Recognition of a Vibrio MutT/nudix protein by a minibinder

A surface of strands and loops, where charged side chains lie beside glycines and small nonpolar patches, poses a mixed chemical problem: a partner must cover the greasy parts while compensating the polar groups it takes out of water. Here that surface belongs to a Vibrio MutT/nudix family protein, and the partner is a 77-residue minibinder. All structures and changes in binding are computed, not measured.

Target sequence: MKHLSKAIVVQDGKVLVQETVKSSSGAKVIDFPLGRVSDNESATDAARKLIVESDSNNVQHAATFSGVNEKGGRTYYAIFKADAQVKLKLAQSDMPESTRWVAPKDLPLNDFYAEDIDFIKTHLPQYS

Starting binder: QRYQSFEEFERDVHEIAEYMVKNHPRFKEAYARRMARARAEAEGLSPSERRRRIARAAYLLLDEWAELLEREERAQQ

Co-folded model of the target and the binder:
């Protein structure tokens, strides 16, 4: 089974997103930082490893949600709240991407993977 | 640790497989064959051993399917 975990990092009412390209079409897509969940770790811990921070005490796990993905597993959405003054970086990715902070109301839903839209609409507003 | 019990694992595997059967005709065909084989091989086993063998067969098919999709994705580059 292919389980994925996405780090949903919220700071100052904004969420961290990554702009990348779909491997299938080359089209622009907006995503969250993601990684595979190994058999020996929780989905929350897998997502936490994607966040590089100057002080780990300033990022706190709030909740984790999930749904079945199109790849024969689950995608988890682990929400982390960062204190307003914390400087955050992401672990390096093999793919070209840019990161930016976006208020949830300004998220371009048509540019996200379809499977992420339910999380963004249903759960994300309560934590931003 | 991902699962705290076999029952949690079994429930998750079957939930995911059911979704894949509903949404992917090629998976549905492979699933029907794999489950029929697993049930036949489980003939005469205890109820507990049968459940574990069937859940493992579904798990392995989901693994194979995930690997197939990854290979197809790379072939598009």
């Amino acid at each position: 089974m292919k389980h994925l975990s996405k780090a949903i990092v919220v700071q100052d009412g904004k969420v961290l997103v990554q702009e990348t390209v779909k491997s299938s079409s080359g089209a622009k897509v907006i995503d969250f930082p993601l990684g595979r969940v190994s058999d020996n770790e929780s989905a929350t811990d897998a997502a936490r490893k994607l966040i590089v921070e100057s002080d780990s005490n300033n990022v706190q796990h709030a909740a984790t949600f999930s749904g079945v993905n199109e790849k024969g597993g689950r995608t988890y959405y682990a929400i982390f709240k960062a204190d307003a003054q914390v400087k955050l970086k992401l672990a390096q990715s093999d793919m070209p991407e840019s990161t930016r902070w976006v208020a949830p109301k300004d998220l371009p839903l048509n540019d996200f993977y379809a499977e992420d839209i339910d999380f963004i609409k249903t759960h994300l507003p309560q934590y931003s | 640790q991902r699962y705290q019990s076999f029952e949690e694992f079994e429930r998750d595997v079957h939930e995911i497989a059911e979704y894949m059967v509903k949404n992917h005709p090629r998976f549905k065909e492979a699933y029907a064959r794999r489950m029929a084989r697993a049930r036949a091989e489980a003939e005469g086993l205890s109820p507990s051993e049968r459940r574990r063998r069937i859940a493992r067969a579904a798990y392995l098919l989901l693994d194979e399917w995930a690997e197939l999709l990854e290979r197809e994705e790379r072939a598009q580059q």

Initially, the binder's first helix lies against target Val68 and Glu70 and the stretch from Gly72 to Arg74. Its third helix meets target Met1 and Lys2, and its N-terminal loop reaches target His3, Val37 and Tyr76. Each round mutates the working design, the best so far.

The first round, Y19N, is predicted to be neutral for binding. Binder Tyr19, in the first helix, packs against target Val68 and Glu70 and hydrogen-bonds to the latter. Asparagine keeps the Val68 contact and bonds instead to the backbone of target Asn69. One polar link apparently substitutes for another, and the working design is unchanged.

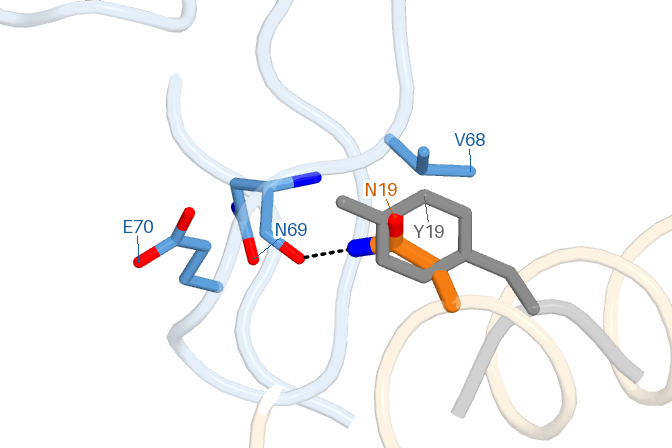
Y19N beside target Val68, Asn69 and Glu70, with the old side chain gray, the new one orange and target residues blue. Here and below, any dashes link polar atoms that lie close in one sampled model; the description keeps to bonds found in a majority of the models.

Predicted binding by the Y3S variant trails that of the working design. Binder Tyr3, in the N-terminal loop, only grazes target Met1 and His3, yet with serine no reliable pose emerges. Such light contact does not explain the loss, and tyrosine stays.

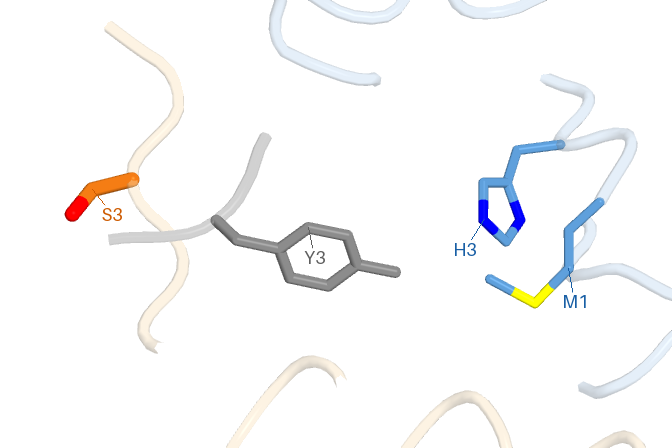
Y3S with target Met1 and His3.

Against the working design, I16R/A66G/E70D loses on computed affinity. Binder Ile16 had covered target Val68, Gly72, Gly73 and Arg74, Ala66 had brushed target Lys2 and Lys71, and binder Glu70 had paired with target Lys2 and Arg36. The variant has no dependable pose and is dropped. Placing arginine near target Arg74 may be costly, but no mutation is isolated.

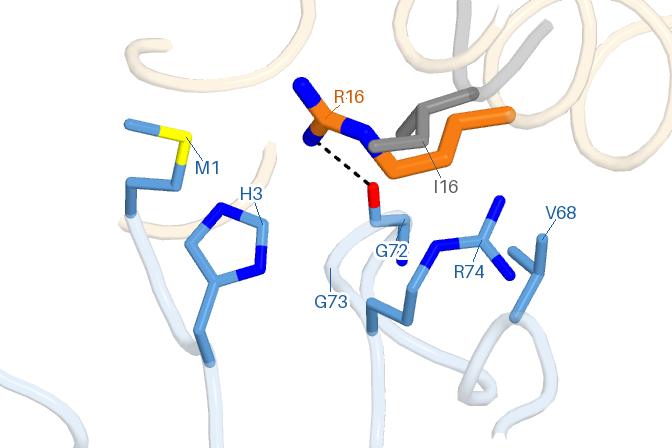
I16R among target Val68, Gly72, Gly73 and Arg74.

The modelled affinity conferred by Y19H/Y59S/L69V exceeds that of the working design. Binder His19 preserves tyrosine's packing and hydrogen bond. In the third helix, Ser59 largely gives up contact with target Met1, while Val69 rests on target Lys71, which leucine scarcely reached. Binder Met20 now meets target Glu70, and binder Trp65 bonds to that residue's backbone and packs against target Lys71. A closer fit around this loop may explain the gain, and all three mutations are carried forward.

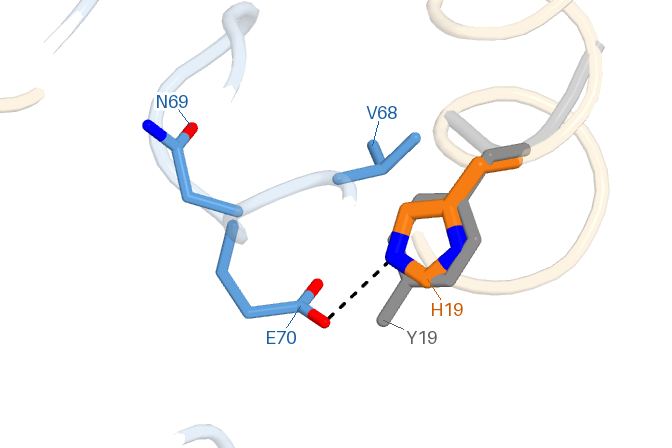
Y19H beside target Val68, Asn69 and Glu70.

For Q1R/Y3F/E70R, the prediction is a steep decline from the working design. Binder Gln1 had only skimmed target Asp39 and Asn40, but Tyr3 by now packs against target Met1 and hydrogen-bonds to His3. Phenylalanine lacks its hydroxyl, and arginine at binder position 70 reverses a charge paired with target Lys2 and Arg36. Either could contribute to the absence of a reliable pose, and the set is discarded.

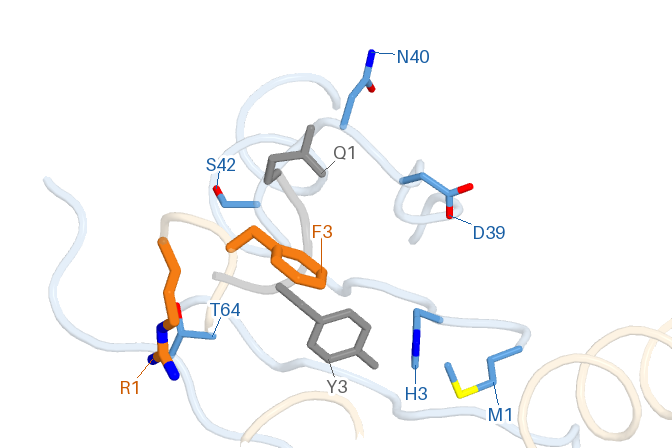
Y3F and Q1R laid onto the earlier pose, near target Met1, His3, Asp39 and Asn40.

The computed effect of M20Q/A66V is strongly unfavorable for binding. Binder Met20, in the first helix, had lain against target Glu70 and Gly72, with Ala66 at the interface's edge. No credible pose remains. Glutamine's polarity or valine's added bulk could be responsible, and neither is kept.

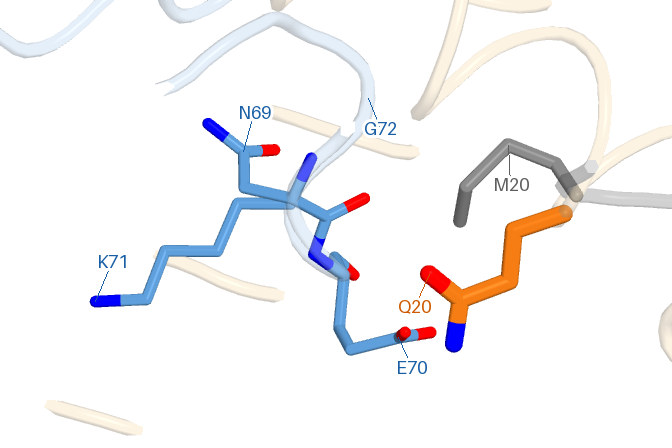
M20Q laid onto the earlier pose, beside target Glu70 and Gly72.

Predicted binding by Y3V/M20V falls far below that of the working design, again without a trustworthy pose. Valine cannot supply binder Tyr3's hydrogen bond to target His3, and may be too short to replace Met20 against target Gly72. Their separate costs are unknown, and both original residues stay.

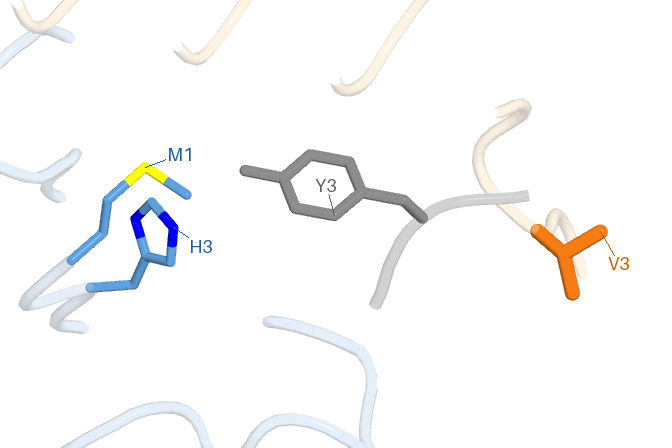
Y3V laid onto the earlier pose, near target Met1 and His3.

Against the working design, A66G/E67D wins on modelled affinity. In the third helix, binder Gly66 touches target Lys2 and Lys71 as lightly as alanine did. Asp67, however, forms a salt bridge with target Lys2, where glutamate had no persistent partner. The shorter acid plausibly positions its charge better, although it is not tested alone. Both mutations are adopted.

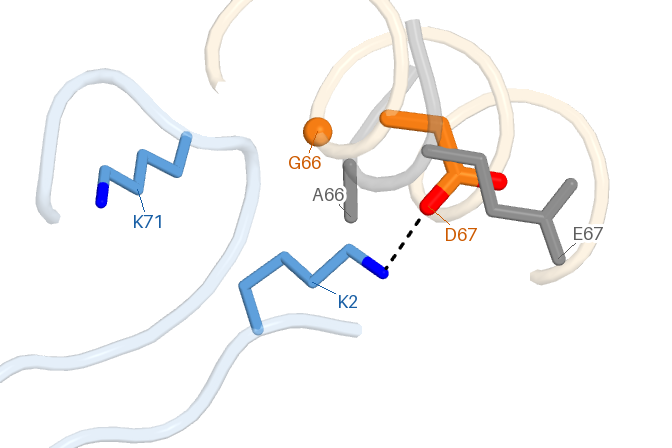
A66G and E67D with target Lys2 and Lys71.

The affinity expected from L62H falls well short of the working design's. Histidine at this third-helix position touches target Met1 and Gly72 just as leucine did, while binder His24 loses its hydrogen bond to target Glu70. A polar ring probably suits this nonpolar patch poorly even when contact persists. Leucine remains.

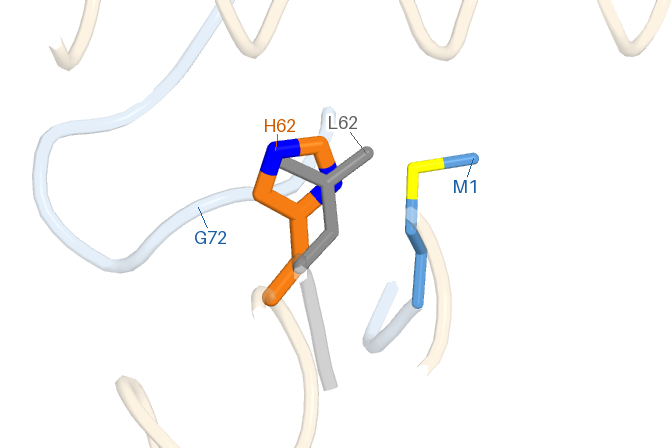
L62H against target Met1 and Gly72.

M20S brings a sharp predicted decline from the working design, with no secure pose. This mutation isolates binder Met20, which had covered target Glu70 and Gly72. Together with the glutamine and valine variants, it suggests a need for a long nonpolar side chain, since glycine offers none of its own to fill the space. Methionine is retained.

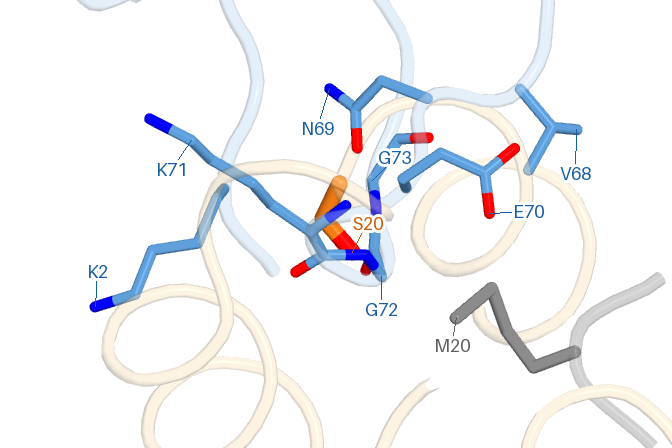
M20S laid onto the earlier pose, facing target Glu70, Lys71 and Gly72.

Q1V is computed to be favorable for binding. Binder Gln1 hovered near target Asp39, Asn40 and Glu41, whereas valine settles against target His3, Val37 and Tyr76 and makes a backbone hydrogen bond with Ser38. Binder Arg2 leaves target His3 to pack against Asn40 and Glu41, bonding to the latter's backbone. A compact hydrophobic group appears to anchor the terminus, and Val1 joins the working design.

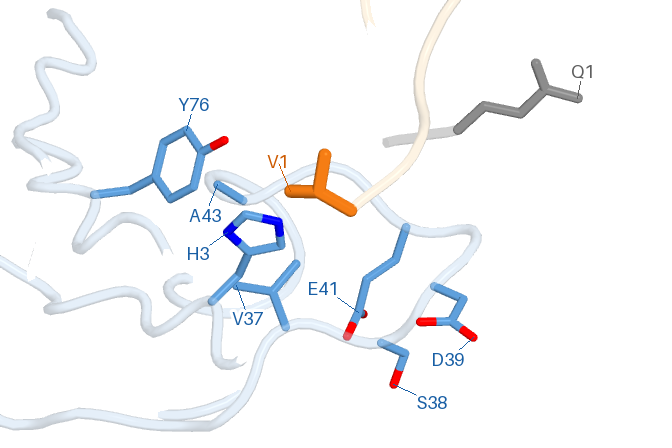
Q1V, with the old binder laid onto the new pose, near target His3, Val37, Ser38 and Tyr76.

Modelled binding by H19Y/H24R/W65M resembles that of the working design. Binder Tyr19 packs against target Val68 and Glu70, but the hydrogen bonds from His19 and the loop residue His24 to that glutamate disappear. Met65 also loses tryptophan's hold on target Glu70 and Lys71. The contacts do not explain why so much loss is tolerated, and the working design stands.

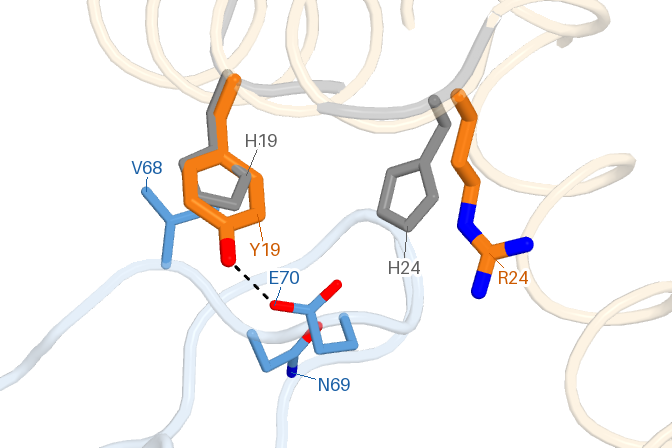
H19Y and H24R beside target Val68, Asn69 and Glu70.

Against the working design, V1F/D67E/V69E loses heavily on predicted affinity. Binder Phe1, perhaps too large for valine's niche, merely brushes target Asp39 and Asn40, and Arg2 forfeits its backbone bonds. Binder Glu67 loses the bridge to target Lys2, and Glu69 the packing against target Lys71. The cost cannot be apportioned, and none is kept.

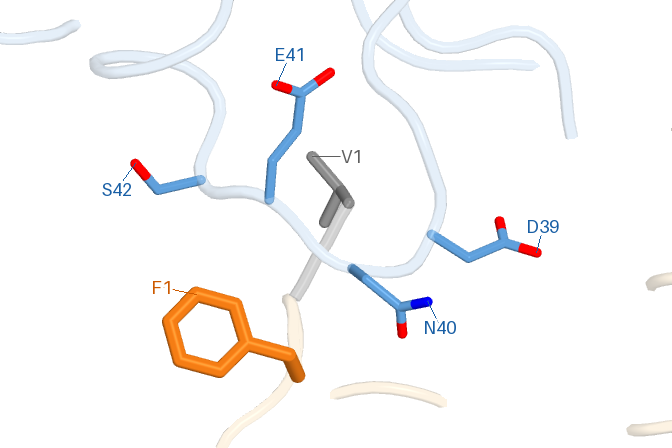
V1F, with the old binder laid onto the new pose, near target Asp39 and Asn40.

The computed affinity conferred by R2Q/L62K lies far below that of the working design. Binder Gln2 keeps contact with target Asn40 but lacks arginine's backbone bonds to Asp39 and Glu41. Binder Lys62 touches target Met1 but leaves Gly72, while binder Tyr3 and Phe9 both release that methionine. Charge at position 62 may disturb the nonpolar cluster, though either mutation could be responsible. Both are dropped.

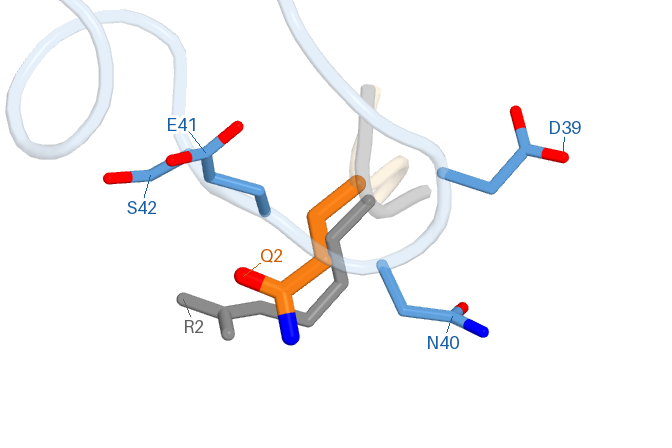
R2Q beside target Asp39, Asn40 and Glu41.

For F9I, the prediction shows no real departure from the working design. Binder Phe9, in the first helix, packs against target Met1, whereas isoleucine makes no lasting contact. Other binder residues around that methionine may suffice, and phenylalanine stays.

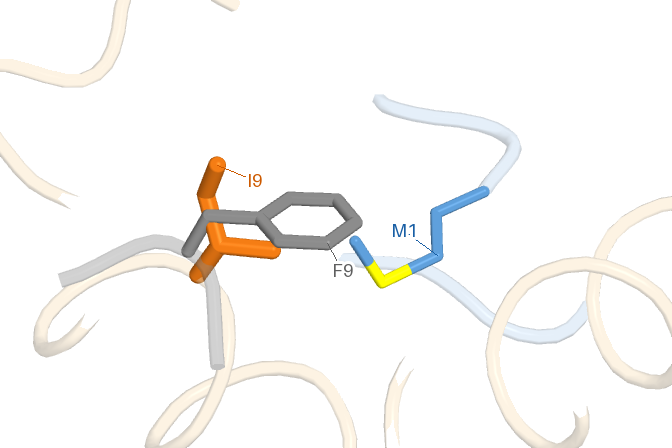
F9I near target Met1.

V1K is predicted to be strongly unfavorable for binding and yields no convincing pose. Binder Val1 had nestled against target His3, Val37 and Tyr76, where a long, charged lysine would probably be hard to accommodate. Valine is retained.

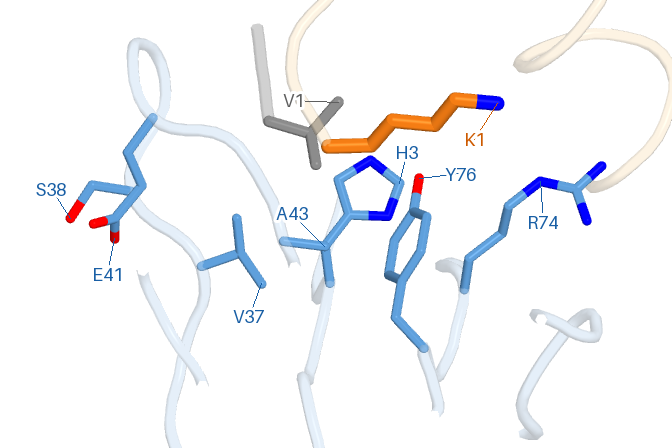
V1K laid onto the earlier pose, among target His3, Val37, Ser38 and Tyr76.

The best design overall carries Q1V/Y19H/Y59S/A66G/E67D/L69V. It has a confidently modelled interface and is predicted to bind far better than the starting binder.

Final binder: VRYQSFEEFERDVHEIAEHMVKNHPRFKEAYARRMARARAEAEGLSPSERRRRIARAASLLLDEWGDLVEREERAQQ

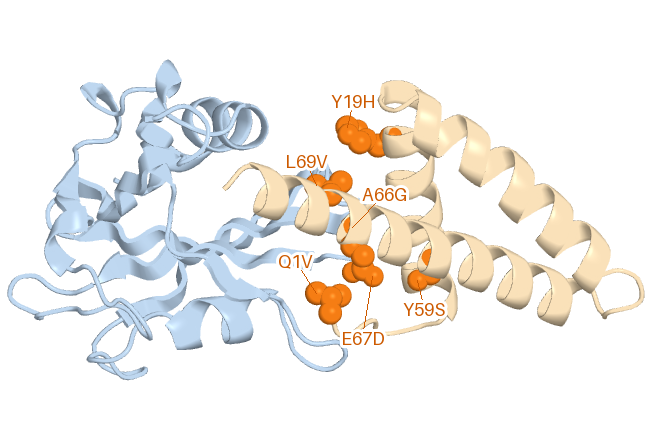
The final complex, with the target pale blue, the binder pale orange and side chains that differ from the start as orange spheres.

For this target, the predictions favor nonpolar anchors bordered by polar partners. The clearest preferences are compact valine at binder position 1 against target His3, Val37 and Tyr76, aromatic tyrosine at 3, long methionine at 20 over target Gly72, and leucine at 62 against target Met1 and Gly72. Less directly supported are binder Ile16 over the target's glycines, Arg2 along its Asp39 to Glu41 loop, Val69 against its Lys71, and Asp67 and Glu70 near its Lys2. Binder Asp12 and Glu15 pair with target Arg74 but are untested. Binder positions 9 and 19 tolerate some change, as 24 and 65 appear to. The predictions argue against lysine at position 1, serine at 3 or 20, and polar replacements at 62.